User: The target is a DUF4256 domain-containing protein from Facklamia hominis.

Target sequence: MKVLAGETWPFAGLILLDCYQKAPKERESLCYDQTARLGRKKFPPVSSVLEELAHLGSDLLTPDQYLAIQALLPLDEKGSSWLLTPPAIRELGGALFGDYRYQTSFIYHNGTESYYKERGFRTYLLLTDWPKP

Starting nanobody, numbered sequentially: QVQLQESGGGLVQAGGSLRLTCALSERISSNFVLGWFRQPPGKEREFVASLYVRYGITHYTDSVKGRFTISRDNAENTLYLQMNSLKTEDTAVYYCAAFTRGNDDDEDDEDYWGQGTQVTVSS

Predicted starting complex, target first:
Amino acid sequence: MKVLAGETWPFAGLILLDCYQKAPKERESLCYDQTARLGRKKFPPVSSVLEELAHLGSDLLTPDQYLAIQALLPLDEKGSSWLLTPPAIRELGGALFGDYRYQTSFIYHNGTESYYKERGFRTYLLLTDWPKP
Amino acid sequence: QVQLQESGGGLVQAGGSLRLTCALSERISSNFVLGWFRQPPGKEREFVASLYVRYGITHYTDSVKGRFTISRDNAENTLYLQMNSLKTEDTAVYYCAAFTRGNDDDEDDEDYWGQGTQVTVSS
């Protein structure tokens, strides 16, 4: 975990970010949400990202938040992370994930039912009691 | 194996326009991201634009927003980069790229690159 802040910052203050280099196994191979998980006919994952976030009481990074962090600290140089997906994309059956390749960040789209062995998720906590410098 | 071949580069005056074409050797799945990168003289390769095939969503680096447009023709299996209002800073070798990202049902991550086409913008 690392404490972060940035100049054009899409958070209300300092954050404590989950900065693992390799995601724990329990965070990998999950599809996006419960509806997608229950709709799979073959090989449903044991859980989904949004179900795990509900258990943890944590928030998923938005694409803008993810990109802002990548400008300070490259994440997912070997893996990828699910991101909070706008309703317009989710209504089309898609979900967002990101990585860092070729010295830049990418935001990708895949079906909500998809999952991958090298795709996890990251959480953060907002440190509202800490004033910005 | 997806092979990519760029064409359409050349010499153009500042303020001019140029359209790059990237022919893909085979039909690609909707899970691909298609993109353009460029390598200016003496610099590292940098991102220009991308297009996510499944949803038609595009992204651009800030320096080309409003001037460049990425698009594709699915029937001809071709990716384009329309470059307008060209500046001398746009001088580079331009590369097309096609990335597929992993899905435990079907695919691992794979990245495919073209050989590049030179764009030179004179003042």
């Amino acid at each position: 975990m690392k404490v972060l802040a940035g100049e054009t910052w899409p958070f209300a203050g300092l954050i404590l970010l989950d900065c693992y280099q390799k995601a724990p196994k329990e965070r990998e191979s999950l599809c996006y949400d419960q509806t997608a998980r229950l709709g799979r006919k073959k090989f449903p994952p044991v859980s989904s990202v949004l179900e795990e976030l509900a258990h943890l009481g944590s928030d998923l990074l938005t694409p803008d938040q993810y990109l802002a962090i990548q400008a300070l600290l490259p994440l997912d140089e070997k893996g990828s992370s699910w991101l909070l997906t706008p309703p317009a994309i989710r209504e089309l059956g898609g979900a967002l994930f990101g990585d860092y390749r070729y010295q830049t960040s990418f935001i990708y789209h895949n079906g909500t039912e998809s999952y991958y062995k090298e795709r996890g998720f990251r959480t953060y906590l907002l440190l509202t009691d800490w004033p910005k410098p | 194996q997806v092979q990519l071949q760029e064409s359409g580069g050349g010499l153009v005056q500042a303020g001019g326009s140029l359209r790059l074409t990237c022919a893909l050797s085979e039909r690609i799945s909707s899970n691909f991201v298609l993109g353009w990168f460029r390598q200016p003289p003496g610099k590292e390769r940098e991102f220009v634009a991308s297009l996510y095939v499944r949803y038609g969503i595009t992204h651009y680096t800030d320096s080309v927003k409003g001037r460049f447009t990425i698009s594709r023709d699915n029937a001809e299996n071709t990716l384009y980069l329309q470059m307008n209002s060209l500046k001398t800073e746009d001088t580079a070798v331009y590369y097309c790229a096609a990335f597929t990202r992993g899905n435990d049902d079907d695919e691992d991550d794979e990245d495919y690159w073209g050989q590049g086409t030179q764009v030179t913008v004179s003042s």

Advisor: All structures and binding effects here come from computed models of the complex, not from measurements.

User: What does Phe99Leu + Glu107Ile do in the binder's CDR3? Phe99 rests against target Tyr102 and Phe106, while Glu107 grazes target Tyr116.

Advisor: It brings a large predicted loss, and the starting nanobody remains the reference. No reliable pose emerges. Leucine may fit poorly between those aromatic rings, though either edit could be responsible.

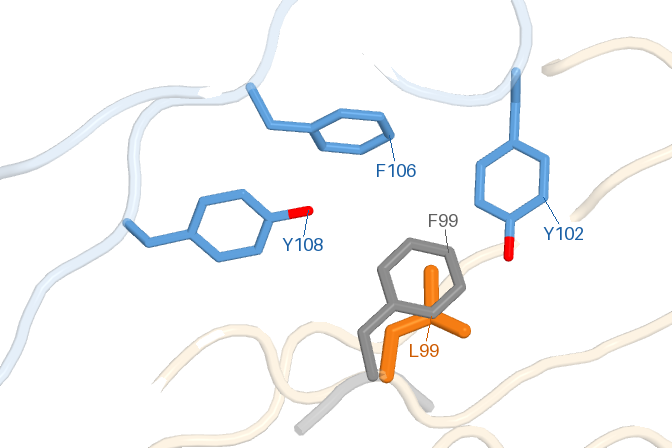
Phe99Leu near target Tyr102, Phe106 and Tyr108, with the old side chain gray, the new one orange and target residues blue. Each close-up shows one of several predicted models, with close polar atoms joined by dashes; only those that persist from model to model count as bonds in the text.

User: And Tyr52Phe + Asn103Thr? In CDR2, Tyr52 contacts target Tyr108 and His109, hydrogen-bonding to the latter's backbone. In CDR3, Asn103 brushes target Ser114, Tyr115 and Tyr116.

Advisor: Computed binding is about level, so the reference stays. Phe52 lacks the hydrogen bond but adds target Leu96 and Ile107, and Thr103 meets target Ser114. Binder Asp108 and Trp113 lose polar contacts, perhaps offsetting the extra packing.

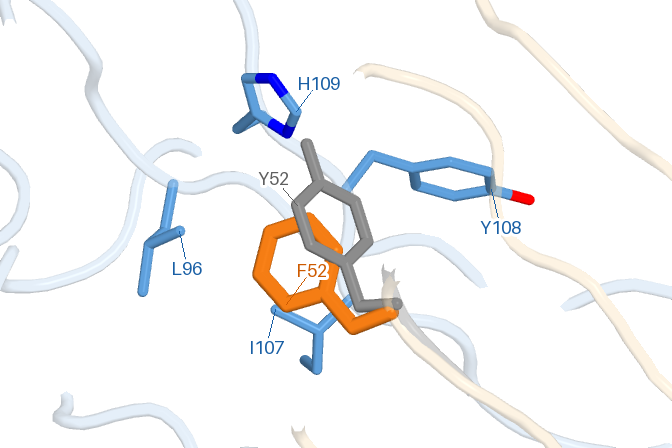
Tyr52Phe with target Leu96, Ile107, Tyr108 and His109, the old binder overlaid on the new pose.

User: What about Asp109Phe? This CDR3 aspartate lies against target Tyr116, near the like-charged target Glu118.

Advisor: The modelled interaction gets much weaker, with no dependable pose. Any relief from repulsion seems outweighed, possibly because a bulky, nonpolar ring disturbs this acidic loop.

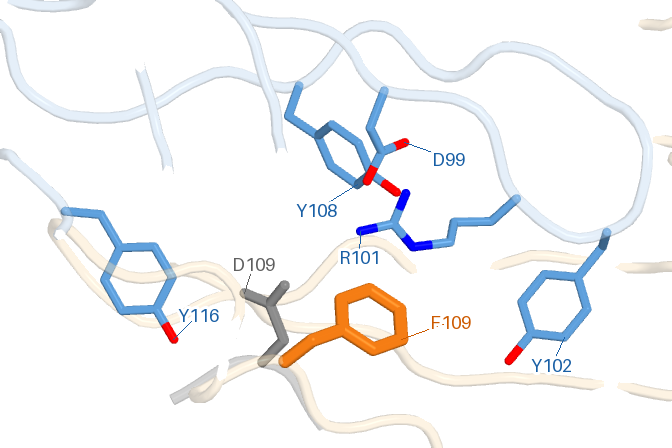
Asp109Phe overlaid on the earlier pose, near target Arg101, Tyr102 and Tyr116.

User: How does Val33Ile + Asp105Glu fare? Val33 in CDR1 touches target Tyr108, and Asp105 in CDR3 forms a salt bridge with target Arg40.

Advisor: Computed binding goes down. Ile33 still reaches Tyr108, but Glu105 finds no lasting partner. The missing bridge is a plausible cause, since equal charge doesn't ensure equal geometry, but the edits aren't separated.

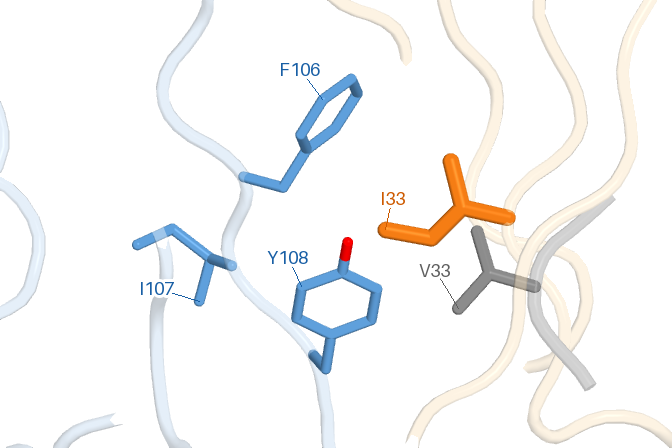
Val33Ile beside target Phe106, Ile107 and Tyr108.

User: What comes of Arg101Gly + Asp104Asn in CDR3? Binder Arg101 lies on target Phe97 and Tyr108, hydrogen-bonds to Tyr108 and pairs with target Asp99, near the target's own Arg101. Asp104 contacts target Tyr115 and Tyr116, bonding backbone to backbone with Tyr115.

Advisor: The predicted loss is large, and the pose is uncertain. Glycine can replace none of arginine's side-chain contacts, although neutralizing Asp104 may also contribute.

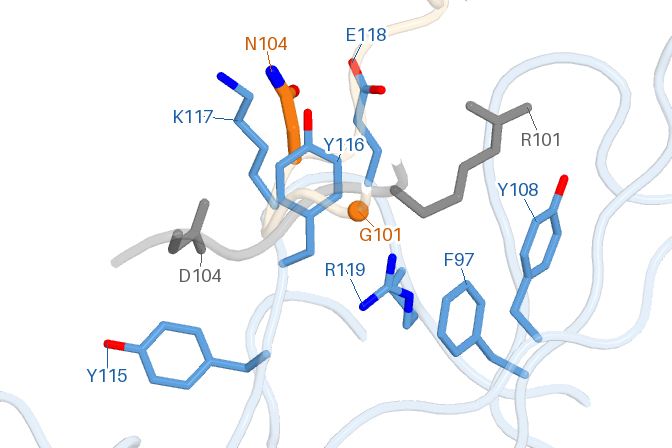
Arg101Gly + Asp104Asn overlaid on the earlier pose, with target Phe97, Tyr108, Tyr115 and Tyr116.

User: And Asp104Leu alone, at that contact with target Tyr115 and Tyr116?

Advisor: The modelled interaction weakens, and the binder has no trustworthy placement. Leucine could in principle make the same backbone bond, so the small, charged side chain may help shape the loop.

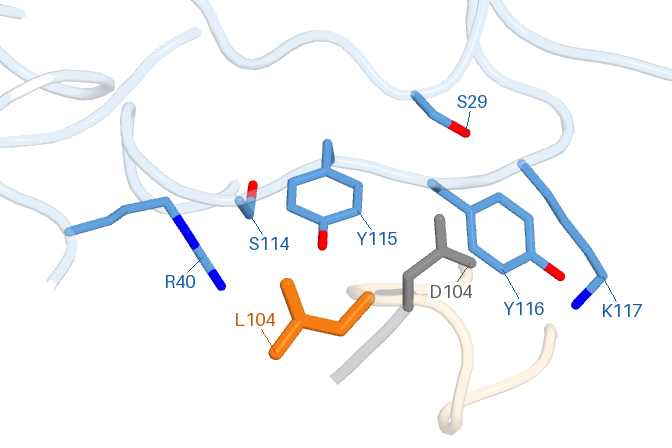
Asp104Leu near target Tyr115, Tyr116 and Lys117.

User: What about binder Arg101Leu alone, replacing the arginine that engages target Phe97, Asp99 and Tyr108?

Advisor: Computed binding drops sharply, without a credible pose. This isolates the arginine's importance. Nonpolar bulk apparently cannot replace a long, positive side chain that both lies against rings and reaches an aspartate.

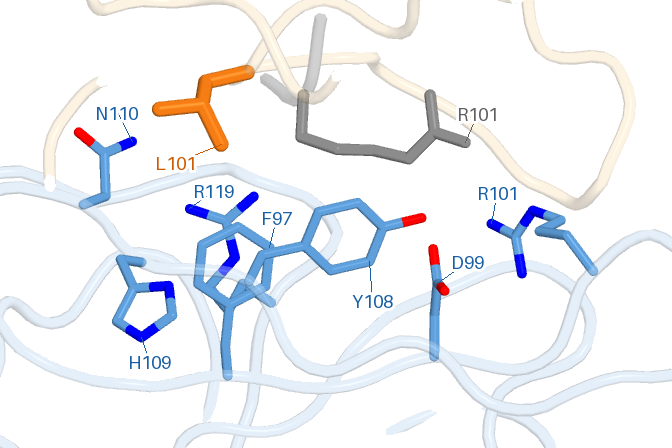
Binder Arg101Leu overlaid on the earlier pose, with target Phe97, Asp99 and Tyr108.

User: How about Asn103Thr + Asp105Pro? Asn103 skims the target's Ser114 to Tyr116 loop, and Asp105 pairs with target Arg40.

Advisor: That gives a predicted loss. Thr103 touches target Ser114 and bonds backbone to backbone with Tyr115, while Pro105 meets target Phe43 and Tyr115. Binder Asp104 loses its packing against Tyr115. As with glutamate, the Arg40 bridge disappears, which may outweigh the new contacts.

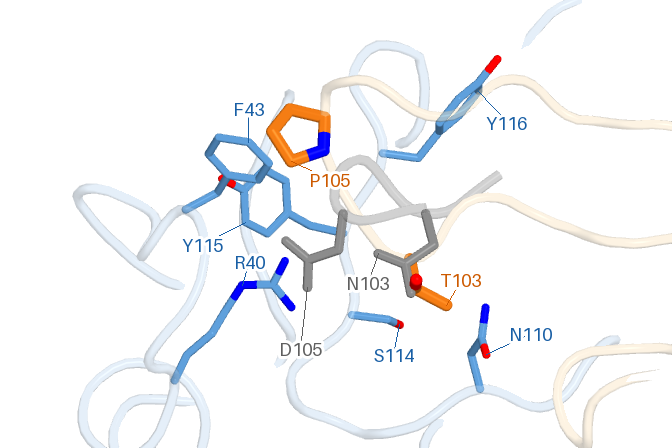
Asn103Thr + Asp105Pro with target Arg40, Phe43, Ser114 and Tyr115.

User: And Tyr52Lys + Arg101Lys? Tyr52 contacts target Tyr108 and His109, and binder Arg101 contacts target Phe97, Asp99 and Tyr108.

Advisor: The modelled interaction is far weaker, and no convincing pose forms. Lysine keeps the charge at 101 but lacks arginine's flat tip, and at 52 it brings charge to a largely nonpolar patch. Either could hurt.

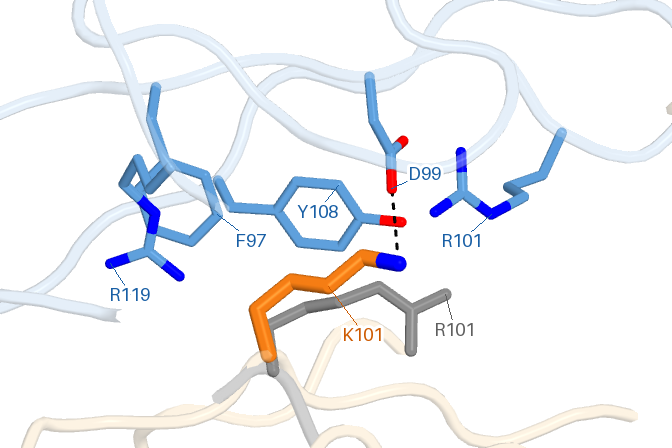
Binder Arg101Lys near target Phe97, Asp99 and Tyr108.

User: What happens with Tyr52Leu + Thr100Phe? Tyr52 sits against target Tyr108 and His109, while Thr100 in CDR3 has no consistent target contact.

Advisor: There is a large predicted gain, and this design becomes the reference. Leu52 nestles against target Ile107 and His109, and Phe100 just grazes target Asn110. Binder Ser30, Ser50 and His59 newly engage target His109, Phe106 and Leu67 respectively, while binder Asp108 and Trp113 lose polar contacts. The binder may sit better along the target strand, but neither edit can be credited alone.

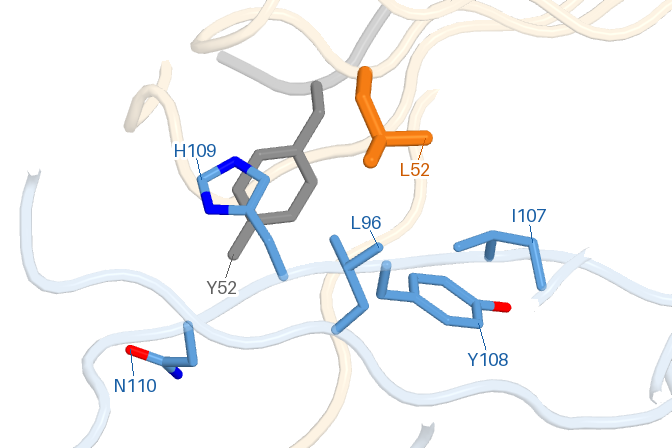
Tyr52Leu with target Ile107, Tyr108 and His109.

User: From there, what does Val33Ile + Tyr55Asp do? Val33 touches target Tyr108, and Tyr55 in CDR2 now lies against target Ile89, Leu92 and His109.

Advisor: Computed binding falls. Ile33 adds target Phe106, and Asp55 hydrogen-bonds to His109 but leaves Ile89 and Leu92. The recent contacts of binder Ser30, Ser50 and His59 vanish too. Uncovering the nonpolar patch may be costly, though Ile33 has now appeared in two losses.

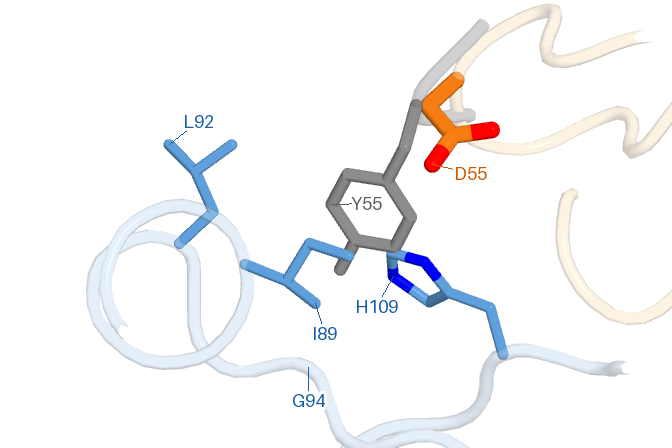
Tyr55Asp near target Ile89, Leu92 and His109.

User: And Arg101Asp + Asp111Thr? Binder Arg101 still engages target Phe97, Asp99 and Tyr108, while Asp111 in CDR3 touches and hydrogen-bonds to target Tyr102.

Advisor: A large predicted loss follows, with the pose unresolved. Aspartate would face Asp99 with the same charge, probably replacing attraction with repulsion. The effect of Thr111 can't be separated out.

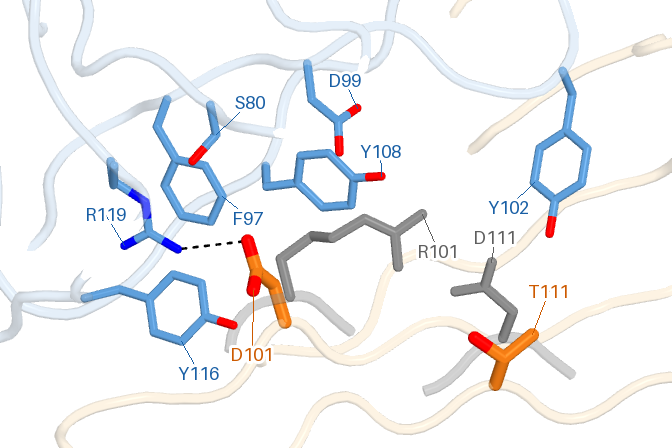
Binder Arg101Asp + Asp111Thr with target Phe97, Asp99, Tyr102 and Tyr108.

User: What about Phe100Val + Asp109Glu? Phe100 lightly touches target Asn110, and Asp109 lightly touches target Arg101.

Advisor: Computed binding goes down steeply. Glu109 gains a salt bridge with target Arg101, and Val100 has no stable contact. However, binder Gly102 and Asp104 lose their backbone bonds to target Arg119 and Tyr115. Either edit may shift CDR3, costing more than the bridge returns.

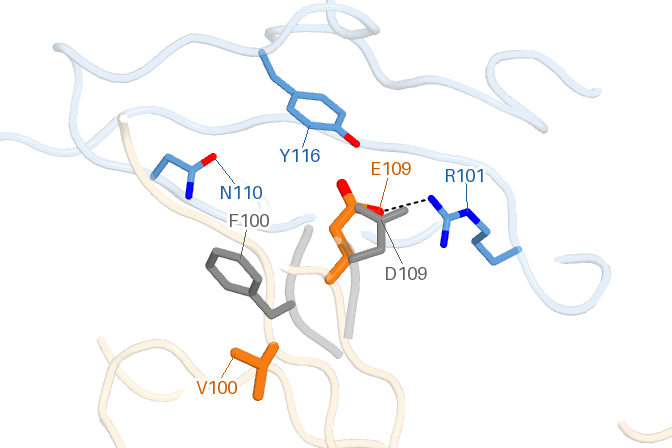
Asp109Glu + Phe100Val with target Arg101, Asn110 and Tyr116.

User: How does Ser50Thr + Gly102His fare? Ser50 in CDR2 touches target Phe106, and the backbone of Gly102 in CDR3 bonds to target Arg119.

Advisor: The modelled interaction weakens greatly. Thr50 loses touch with the target, and the His102 backbone bonds to target Asn110 instead. Binder Phe37 and Glu44 also part from target Tyr102 and Gln103. The loop may need glycine's flexibility, but Thr50 could share the blame.

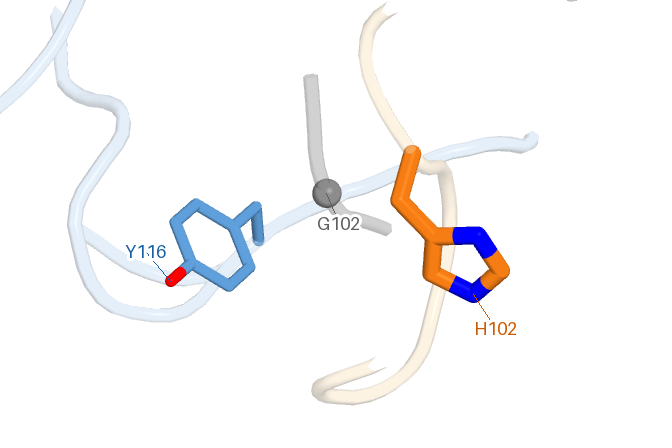
Gly102His near target Tyr116.

User: And Ser50Trp alone, at that contact with target Phe106?

Advisor: Computed binding goes up, making this design the reference. Trp50 spreads across target Ser105, Phe106 and Ile107 and hydrogen-bonds to the Ser105 backbone. Binder Tyr55 and Phe99 gain contacts, while Ser30, Glu44 and Phe47 lose some. The large ring probably fills space that serine left open, with its NH suiting the strand's backbone.

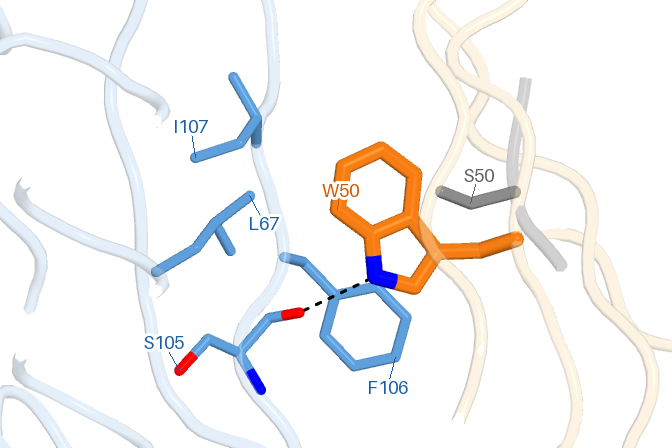
Ser50Trp with target Leu67, Ser105, Phe106 and Ile107.

User: What does Leu52Ile do? Leu52 now contacts target Ile107, Tyr108 and His109.

Advisor: The modelled interaction is essentially unchanged, so the reference stands. Ile52 keeps only Ile107. Binder Arg101 gains a hydrogen bond to target Tyr108, while binder Phe99 and Asn103 each lose a contact. The position seems tolerant of differently shaped nonpolar side chains.

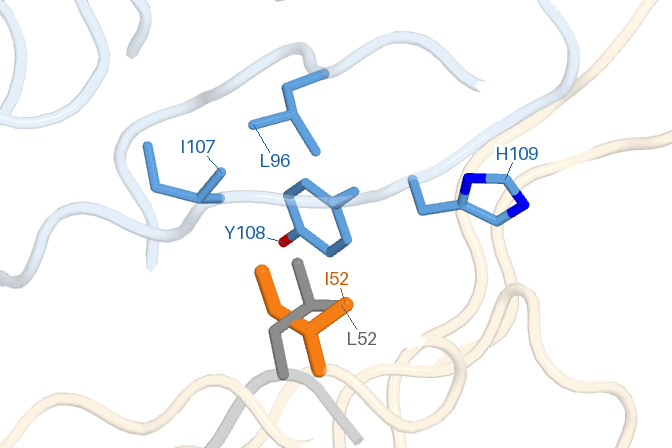
Leu52Ile beside target Leu96, Ile107, Tyr108 and His109.

User: Which design comes out best overall?

Advisor: The one carrying Ser50Trp + Tyr52Leu + Thr100Phe, with a large predicted gain over the start and a confidently modelled interface.

Its sequence is: QVQLQESGGGLVQAGGSLRLTCALSERISSNFVLGWFRQPPGKEREFVAWLLVRYGITHYTDSVKGRFTISRDNAENTLYLQMNSLKTEDTAVYYCAAFFRGNDDDEDDEDYWGQGTQVTVSS

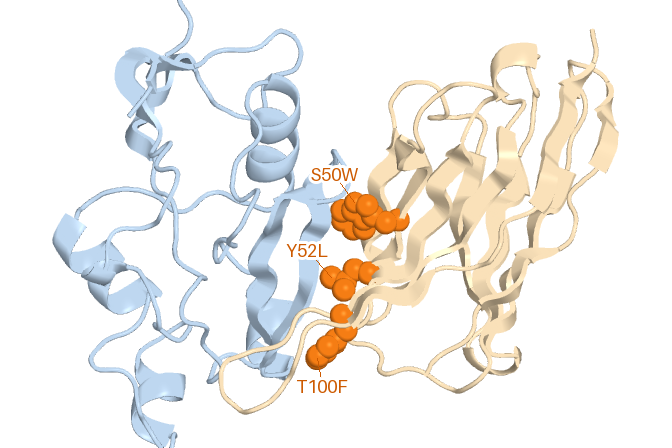
The whole final complex, with the target pale blue, the binder pale orange and side chains that differ from the start as orange spheres.

User: What does this target want from a binder?

Advisor: The predictions favor aromatic and nonpolar cover along the target's Thr104 to His109 strand. That means tryptophan at binder position 50 and leucine or isoleucine at 52, alongside Phe100, whose separate role is unresolved. Binder Tyr55 covers target Ile89 and Leu96, while binder Phe37, Phe99 and Trp113 surround target Tyr102.

They also favor precise polar contacts from CDR3. Arg101 is the clearest, spanning target Phe97, Asp99 and Tyr108, and every design replacing it shows a large predicted loss. Binder Gly102 and Asp104 make backbone bonds to target Arg119 and Tyr115, and binder Asp105 pairs with target Arg40.

The models argue against bulky nonpolar replacements for binder Asp104 or Asp109. Less certainly, because the edits come in pairs, they disfavor charge at 52 or 55, isoleucine at 33, a smaller residue at 99 or 100, and replacing Gly102 or Asp105.